# Reading a minibinder interface, swap by swap

The target is L-2-amino-thiazoline-4-carboxylic acid hydrolase from Eubacteriales, possibly a single domain of it: MAQTDEIQHFLTAKFGEEKGNNLYSMQQGRLRRLLQKAQKNHSPAQMKTLEKTILPRVALYQILQETPEKADAYRIVKEYMVDVVCEKSKKQYSEMEQMPFFYDIFRKVFTFVTLKSDNWSAELFCREKDKFTIHIHRCLWYSACKDNGCPELCRLLCDCDEINYGGLHKMKFAREGSIGKGQNFCDFTFLRQTKKEKV

The starting design is a minibinder of 81 residues: GKFTDADVHHYTLLLVRAWLDGDKAGVDRVLDRVMADINPEYVGYGAEVFVKASFDYSILMNSPDDEERKKVEKEVKEVKN

Predicted structure:
């Protein structure tokens, strides 16, 4: 629900109140249909993820493709993801890295969530003192995009990962495998970083 | 499920307290408790505890609002194990 309010605001800011609300109404109708379709093949946890993150964005992309905006549909969704979604995440991670033991906590939580969630089929590929790598073999975002005919949206996740983590000072994000290696999923490598002085 | 928003709040305060004490082993124990107690359907609550604890820690360390800091300080000190 919070993301759908953000989508409405984004659309009205970009296209004006009348057109923006019209697009928002179309997006909401599409989202409801996507959720109904998805319910029979997903766990409650997966449905929560689909509703809060993935399917609102798929719905936005699909309705834009059905309007005169279709030539720009991908760019508009990317603008939403970068300027609204990723900007919030960047601020959140910047605050989180102020904590003592940030890297060790991040590693523990990230590993737990990815290995235990129904959202991913993942494995801990390596764990070293200053580095860990999680390999993702299946992810809900990719399968949801593919099942709804828009696998190209998966690239936005890769772009967002670099944006979300790329500005941090205590951790560096690196990617060893992805779509470029013939995989349909993203891999996550995180390197511990140390700065002698803080800004 | 069994793990609720009240549990998120509870573990958030425990994590912040361990942080303020500089107790890395204590931080690990709180996280282990979260991971053991968490509802498998909502493993994202583990990330939510981390995020919310980071926010509360930032209030304690950086907020200019004395009432805001004092409220969080009281909750952290009074949280039960």
């Amino acid at each position: 629900m919070a993301q759908t309010d953000e989508i409405q605001h984004f659309l009205t800011a970009k296209f004006g109140e009348e057109k923006g609300n019209n697009l928002y109404s179309m997006q909401q109708g599409r989202l409801r249909r996507l959720l109904q379709k998805a319910q029979k093949n997903h766990s409650p946890a997966q449905m929560k993820t689909l509703e809060k993150t993935i399917l609102p964005r798929v719905a936005l992309y699909q309705i834009l493709q059905e309007t005169p905006e279709k030539a720009d549909a991908y760019r508009i969704v990317k603008e939403y993801m970068v300027d609204v979604v990723c900007e919030k995440s960047k601020k959140q991670y910047s605050e989180m890295e102020q904590m003592p033991f940030f890297y060790d906590i991040f590693r523990k939580v990230f590993t737990f969530v990815t290995l235990k969630s129904d959202n991913w089929s993942a494995e801990l590929f390596c764990r070293e003192k200053d580095k860990f790598t999680i390999h993702i073999h299946r992810c809900l975002w990719y399968s949801a995009c593919k099942d709804n005919g828009c696998p190209e949206l998966c690239r936005l996740l890769c772009d967002c990962d670099e944006i979300n983590y790329g500005g941090l000072h205590k951790m560096k994000f690196a990617r060893e495998g992805s779509i470029g290696k013939g995989q349909n999923f993203c891999d996550f490598t995180f390197l511990r970083q140390t700065k002698k002085e803080k800004v | 499920g069994k793990f609720t928003d009240a549990d998120v709040h509870h573990y958030t305060l425990l994590l912040v307290r361990a942080w303020l004490d500089g107790d890395k082993a204590g931080v690990d124990r709180v996280l282990d408790r979260v991971m053991a107690d968490i509802n498998p359907e909502y493993v994202g609550y583990g990330a939510e505890v981390f995020v919310k604890a980071s926010f509360d820690y930032s209030i304690l360390m950086n907020s200019p609002d004395d009432e805001e800091r004092k409220k969080v300080e009281k909750e952290v000190k009074e949280v039960k194990n």

The site is a largely helical, hydrophobic surface of the target, including Met96, Met99, Pro100, Phe101, Phe102, Ile105, Phe106, Val109 and Phe112, with charged residues such as Glu95, Asp104, Lys108 and Lys116 alongside. The binder covers it with Trp19 from helix 1, Val27, Leu31 and Met35 from helix 2, and Val43, Phe50 and Tyr57 from helix 3, among others.

Every structure and binding outcome here is a computed prediction, with no experimental measurement behind it. Each mutant is built on the current lead, initially the starting design, and compared with it.

## p.Asp32Asn + p.Glu41Tyr

Q: What is the predicted binding consequence of p.Asp32Asn + p.Glu41Tyr?

A: Reduced binding is predicted. In helix 2, Asp32 forms a salt bridge with target Lys108, which neutral Asn can only hydrogen-bond. Loop residue 41 goes from grazing target Ala45 to resting against it, while binder Val43 loses target Ser117. The lost charge pairing may outweigh the new packing, though the swaps are not tested separately. The starting design stays.

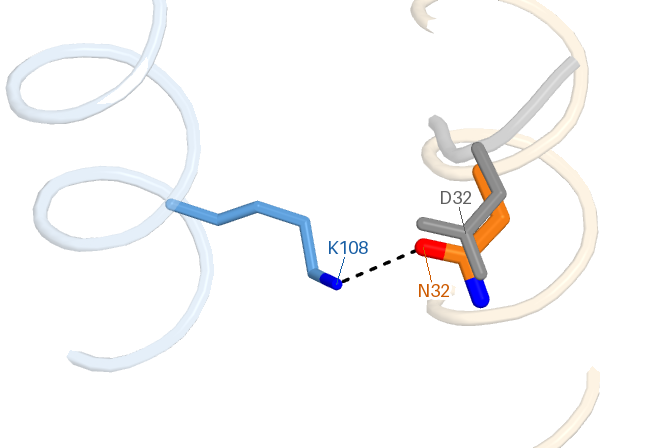
The p.Asp32Asn swap beside target Lys108, with the old side chain gray, the new one orange and target residues blue. In every panel, a dashed line is a polar contact in that particular model; the text goes by what most predictions agree on, which may be fewer bonds.

## p.Val43Ser + p.Phe55Tyr

Q: How should p.Val43Ser + p.Phe55Tyr rank against the current lead?

A: Below it in predicted binding. Val43 lies against target Phe112, Lys116 and Ser117, whereas small, polar Ser only brushes Val113, Ser117 and Asn119. Further along helix 3, Phe55 has no consistent partner, and Tyr scarcely reaches target Glu95. Losing nonpolar cover over Phe112 is a plausible cost, and neither swap is kept.

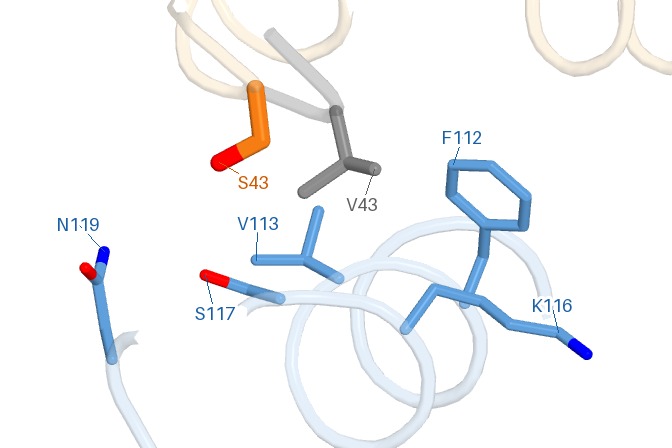
The p.Val43Ser swap with target Phe112, Val113, Lys116, Ser117 and Asn119.

## p.Asp28Gln + p.Phe50Leu

Q: If we make p.Asp28Gln + p.Phe50Leu, do we lose affinity?

A: Yes, predicted affinity falls sharply. Phe50 sits among target Met96, Phe102, Ile105, Phe106 and Val109, but Leu reaches only Ile105 and Val109, apparently leaving the hydrophobic patch underfilled. In helix 2, Gln28 also gives up the salt bridge from Asp28 to target Lys108. Both swaps are dropped.

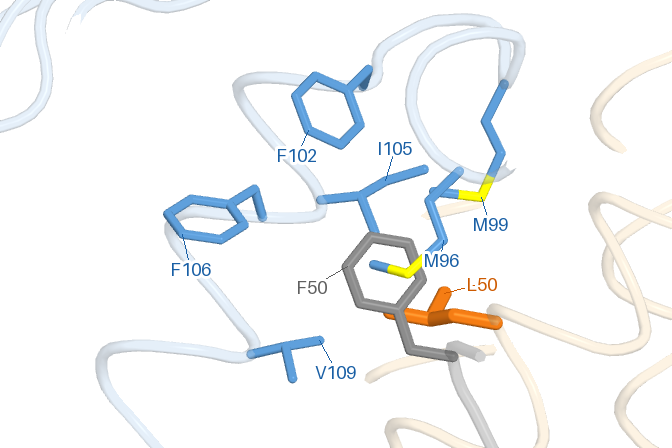
The p.Phe50Leu swap among target Met96, Met99, Phe102, Ile105, Phe106 and Val109.

## p.Met35Pro + p.Glu41Arg

Q: What do p.Met35Pro + p.Glu41Arg do to binding?

A: Predicted binding is greatly reduced. Met35 normally spans target Lys108, Val109 and Phe112, while Glu41 just skims Ala45. The mutant cannot be placed reliably on the target, so its contacts are unknown. Proline lacks the backbone NH that a helix uses for hydrogen bonding and may distort helix 2, but the charge reversal at 41 could contribute too. The lead is unchanged.

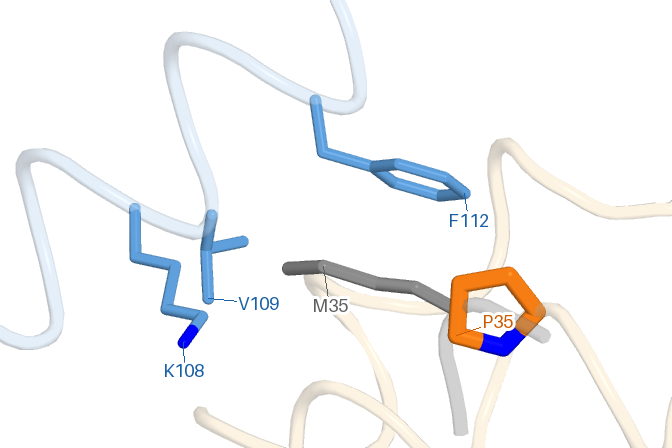
The p.Met35Pro swap, laid onto the earlier design's pose, with target Lys108, Val109 and Phe112.

## p.Met35Tyr + p.Tyr57Ala

Q: Where does p.Met35Tyr + p.Tyr57Ala rank?

A: Far below the current lead in modelled binding. Tyr35 retains target Phe112 but loses Lys108 and Val109, perhaps because a rigid ring cannot follow the surface as flexible Met does. In helix 3, trimming Tyr57 to Ala keeps target Met99 but releases Pro100. Packing thins in both places, and we keep neither swap.

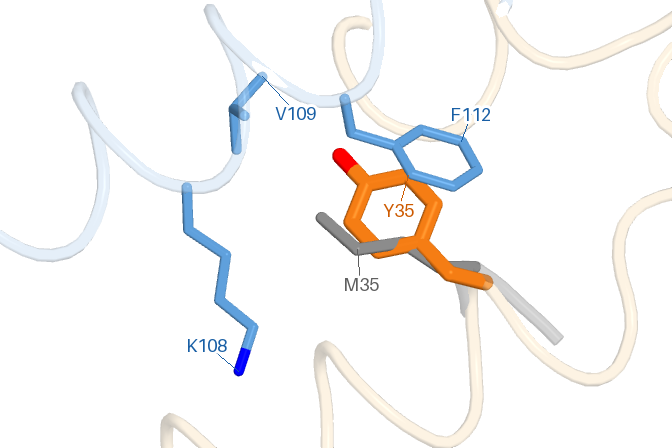
The p.Met35Tyr swap beside target Lys108, Val109 and Phe112.

## p.Phe50Trp + p.Phe55Arg

Q: Does p.Phe50Trp + p.Phe55Arg cost us affinity?

A: No, we are predicted to gain it. Trp50 meets the same target residues as Phe: Met96, Phe102, Ile105, Phe106 and Val109. Position 55 has no lasting contact before or after. The contacts alone therefore do not explain the gain. The larger indole may fill the patch better, and Arg may suit an exposed position. This mutant becomes the current lead.

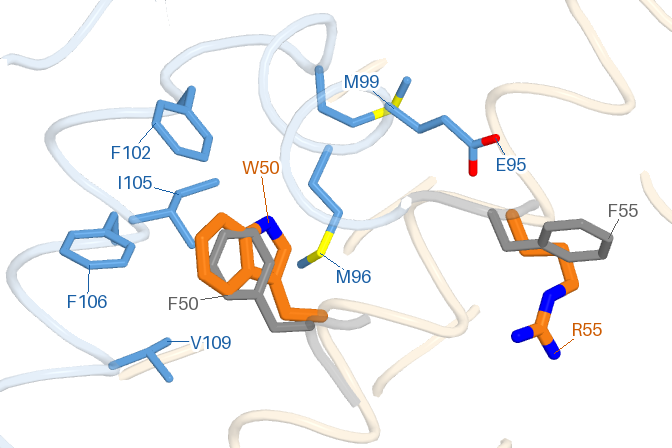
The p.Phe50Trp + p.Phe55Arg swaps with target Glu95, Met96, Met99, Phe102, Ile105, Phe106 and Val109.

## p.Met35Lys + p.Ser54Asp

Q: How does binding respond to p.Met35Lys + p.Ser54Asp?

A: It is predicted to weaken greatly. Lys35 holds only target Phe112, losing Val109 and Lys108, whose positive charge it shares. In helix 3, Ser54 touches target Met99; Asp touches Met96 instead and brings a negative charge close to Glu95. Either charge could be poorly tolerated here, and both swaps are discarded.

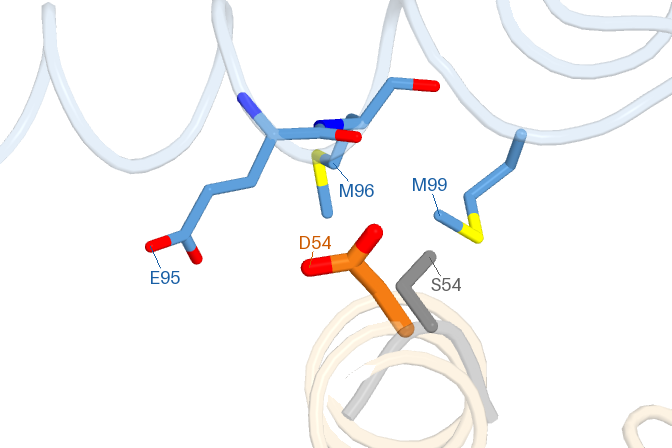
The p.Ser54Asp swap near target Glu95, Met96 and Met99.

## p.Trp50Phe + p.Ser54Met

Q: How does p.Trp50Phe + p.Ser54Met compare with the current lead?

A: It ranks far lower in predicted binding. Met54 adds target Met96 to the Met99 contact that Ser makes. The restored Phe50, however, reaches only Met96 and Ile105, losing Phe102, Phe106 and Val109. Since Phe reaches all of these in the starting design, the bulkier neighbour at 54 may be preventing it from settling. Trp50 and Ser54 stay.

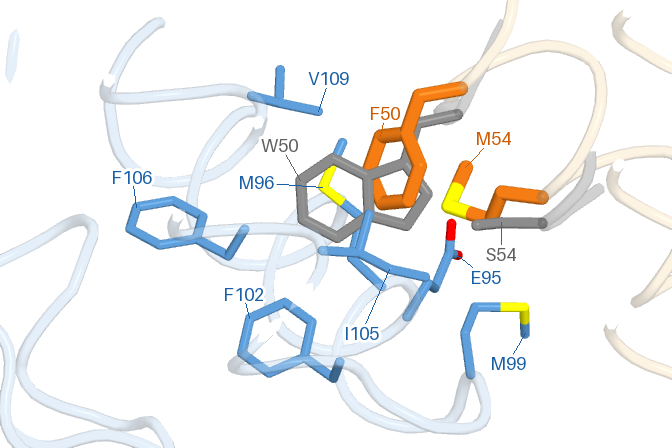
The p.Trp50Phe + p.Ser54Met swaps with target Glu95, Met96, Met99, Phe102, Ile105, Phe106 and Val109.

## p.Val43Lys + p.Trp50Val

Q: If we make p.Val43Lys + p.Trp50Val, is affinity lost?

A: Yes, computed affinity falls. Lys43 keeps target Phe112, Lys116 and Ser117 but loses Val113. Val50 retains only Met96 and Ile105, which suggests an underfilled patch again. Binder Asn62 gains a hydrogen bond to target Gln98, but Trp19 loses target Phe101, and Lys24 loses its packing and salt bridge with target Asp104. The lead stands.

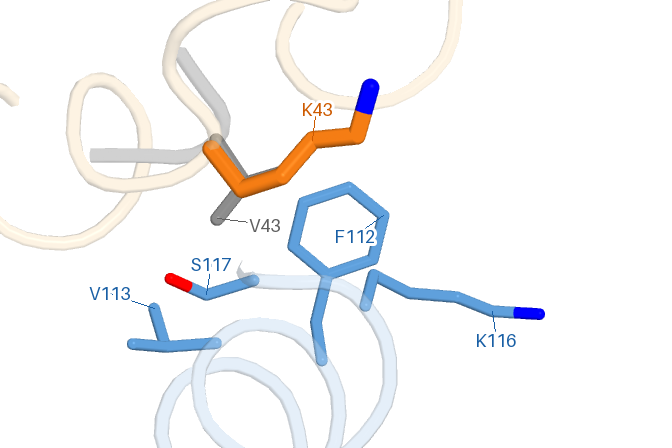
The p.Val43Lys swap with target Phe112, Val113, Lys116 and Ser117.

## p.Val27Asp + p.Met35Lys

Q: What is the binding consequence of p.Val27Asp + p.Met35Lys?

A: Much weaker binding is expected. Asp27 still lies against target Phe101 and Ile105, but offers these nonpolar side chains a carboxylate, which is probably costly to strip of water. Lys35 again keeps only target Phe112, and binder Trp19 loses its hydrogen bond to the backbone of target Pro100. Neither swap goes forward.

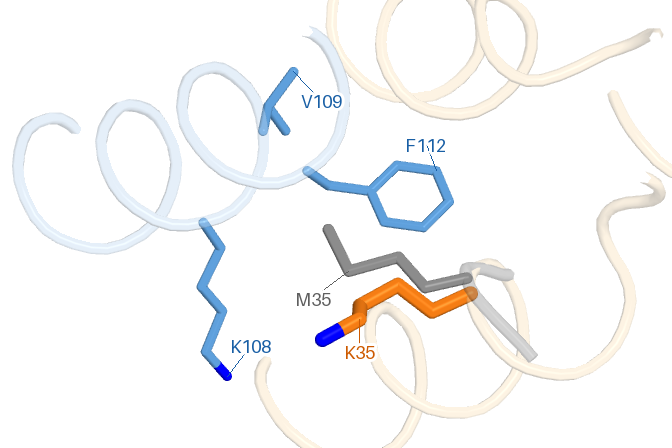
The p.Met35Lys swap beside target Lys108, Val109 and Phe112.

## p.Ile38Asp

Q: How should p.Ile38Asp rank against the current lead?

A: Above it in predicted binding. Ile38, in the loop after helix 2, rests on target Phe112; Asp trades that for a salt bridge with Lys116. Elsewhere, binder Arg55 now pairs with target Glu95, and Ser58 nestles against the same residue. This swap stands alone, so it earns the credit, probably because a loop carboxylate can meet an opposite charge while staying partly hydrated. Asp38 joins the lead.

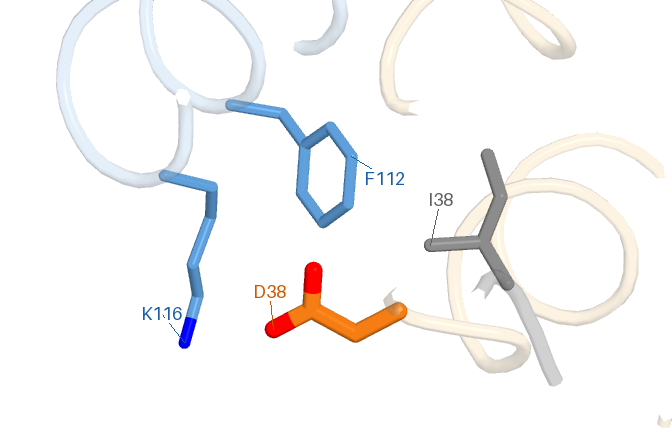
The p.Ile38Asp swap with target Phe112 and Lys116.

## p.Leu31Ile + p.Tyr42Glu

Q: Do we lose affinity with p.Leu31Ile + p.Tyr42Glu?

A: Yes, the prediction is a loss. Ile31 keeps Leu's partners, target Ile105 and Lys108. Loop residue Tyr42 has no stable contact in this lead, and Glu gains a salt bridge to target Lys48. Yet binder Met35 loses target Val109, and Val43 loses target Lys116. The new bridge may come at the expense of neighbouring packing, or branched Ile may fit helix 2 less well. Both are set aside.

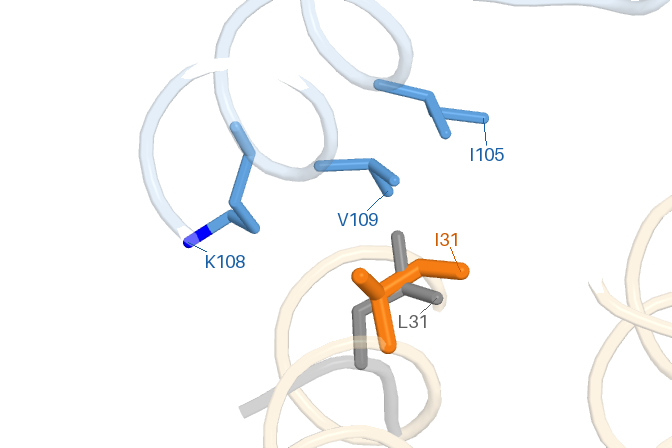
The p.Leu31Ile swap beside target Ile105, Lys108 and Val109.

## p.Val43Arg + p.Ser54Arg

Q: What happens to binding with p.Val43Arg + p.Ser54Arg?

A: The model predicts a large reduction. Arg43 keeps target Lys116 and hydrogen-bonds to its backbone, but loses Phe112 and Ser117. Arg54 keeps Met96, loses Met99 and hydrogen-bonds to Gln92 and Tyr93. The whole binder shifts, with Trp19 and Val27 leaving target Phe101 and Leu31 leaving target Ile105. The long side chains seem to gain polar contacts by displacing hydrophobic ones. The lead is retained.

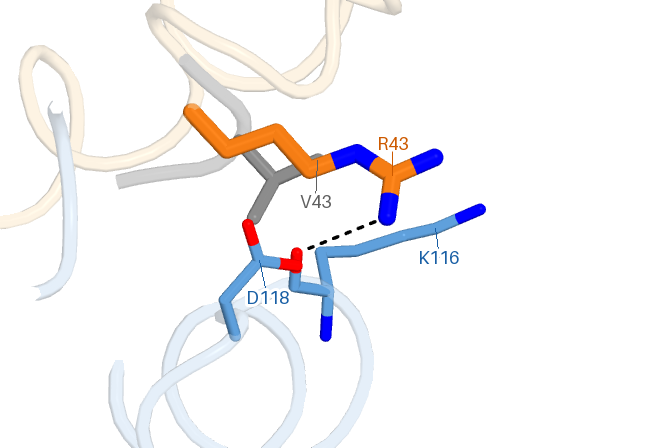
The p.Val43Arg swap, with the old binder laid onto the new pose, near target Lys116 and Asp118.

## p.Glu41Gln + p.Val43Ala

Q: Where should we place p.Glu41Gln + p.Val43Ala?

A: About level with the current lead in predicted binding. Residue 41 moves from glancing contacts with target Pro44, Ala45 and Lys48 to lying against Asp118. Ala43 preserves Val's contacts with Phe112, Lys116 and Ser117, so a small nonpolar group may suffice. Binder Asp28 loses its bridge to target Lys108, and Arg55 and Ser58 lose target Glu95, without evident net cost. The lead does not change.

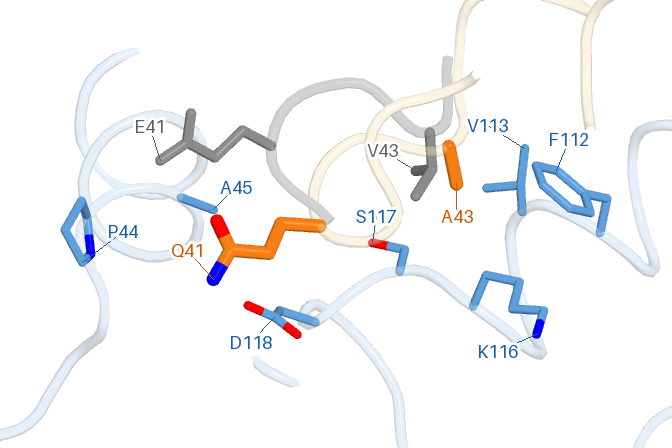
The p.Glu41Gln + p.Val43Ala swaps with target Pro44, Ala45, Phe112, Val113, Lys116, Ser117 and Asp118.

## p.Trp19Val + p.Gly44Phe

Q: If we make p.Trp19Val + p.Gly44Phe, do we lose affinity?

A: No, predicted affinity rises. Val19 keeps target Met99 and Pro100 but gives up Phe101, Ile105 and the backbone hydrogen bond. In helix 3, Gly44 has no regular partner, while Phe reaches target Val113 and Trp120. Binder Asp38, Ala53 and Ser54 gain packing against target Lys116, Met99 and Glu95 respectively, although Ser54 leaves Met99 and Asp28 loses its bridge to Lys108. The new aromatic contact may outweigh the losses, but neither swap is isolated. Both are carried forward.

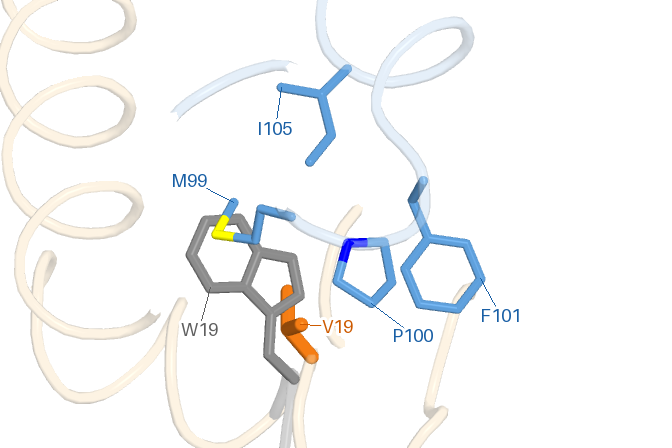
The p.Trp19Val swap with target Met99, Pro100, Phe101 and Ile105.

## The final design

The best design carries p.Trp19Val + p.Ile38Asp + p.Gly44Phe + p.Phe50Trp + p.Phe55Arg. Its interface is confidently modelled, and its predicted binding ranks far above the start.

Its sequence is: GKFTDADVHHYTLLLVRAVLDGDKAGVDRVLDRVMADDNPEYVFYGAEVWVKASRDYSILMNSPDDEERKKVEKEVKEVKN

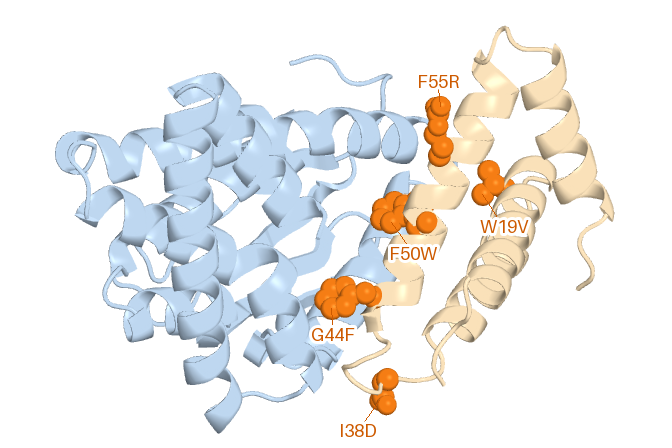
The whole final complex, with the target pale blue, the binder pale orange and side chains that differ from the start as orange spheres.

## What this target wants from a binder

The predictions favor a broad hydrophobic face. At its centre, binder Trp50 covers target Met96, Phe102, Ile105, Phe106 and Val109. Nonpolar Val27, Leu31 and flexible Met35 follow the target from Phe101 to Phe112, while Val19 and Tyr57 cover Met99 and Pro100. Position 43 suits a small nonpolar side chain, and an aromatic at 44 extends the interface to target Val113 and Trp120.

Around that face, they favor complementary charges: binder Asp38 with target Lys116, the only swap tested alone, along with Asp32 with Lys108 and Arg55 with Glu95.

They disfavor replacing Met35, shrinking position 50, putting bulk or charge in place of Ser54, and making 27 or 43 polar or charged, though all these lessons come from paired swaps. A new salt bridge or hydrogen bond is not predicted to pay when the surrounding hydrophobic packing comes loose.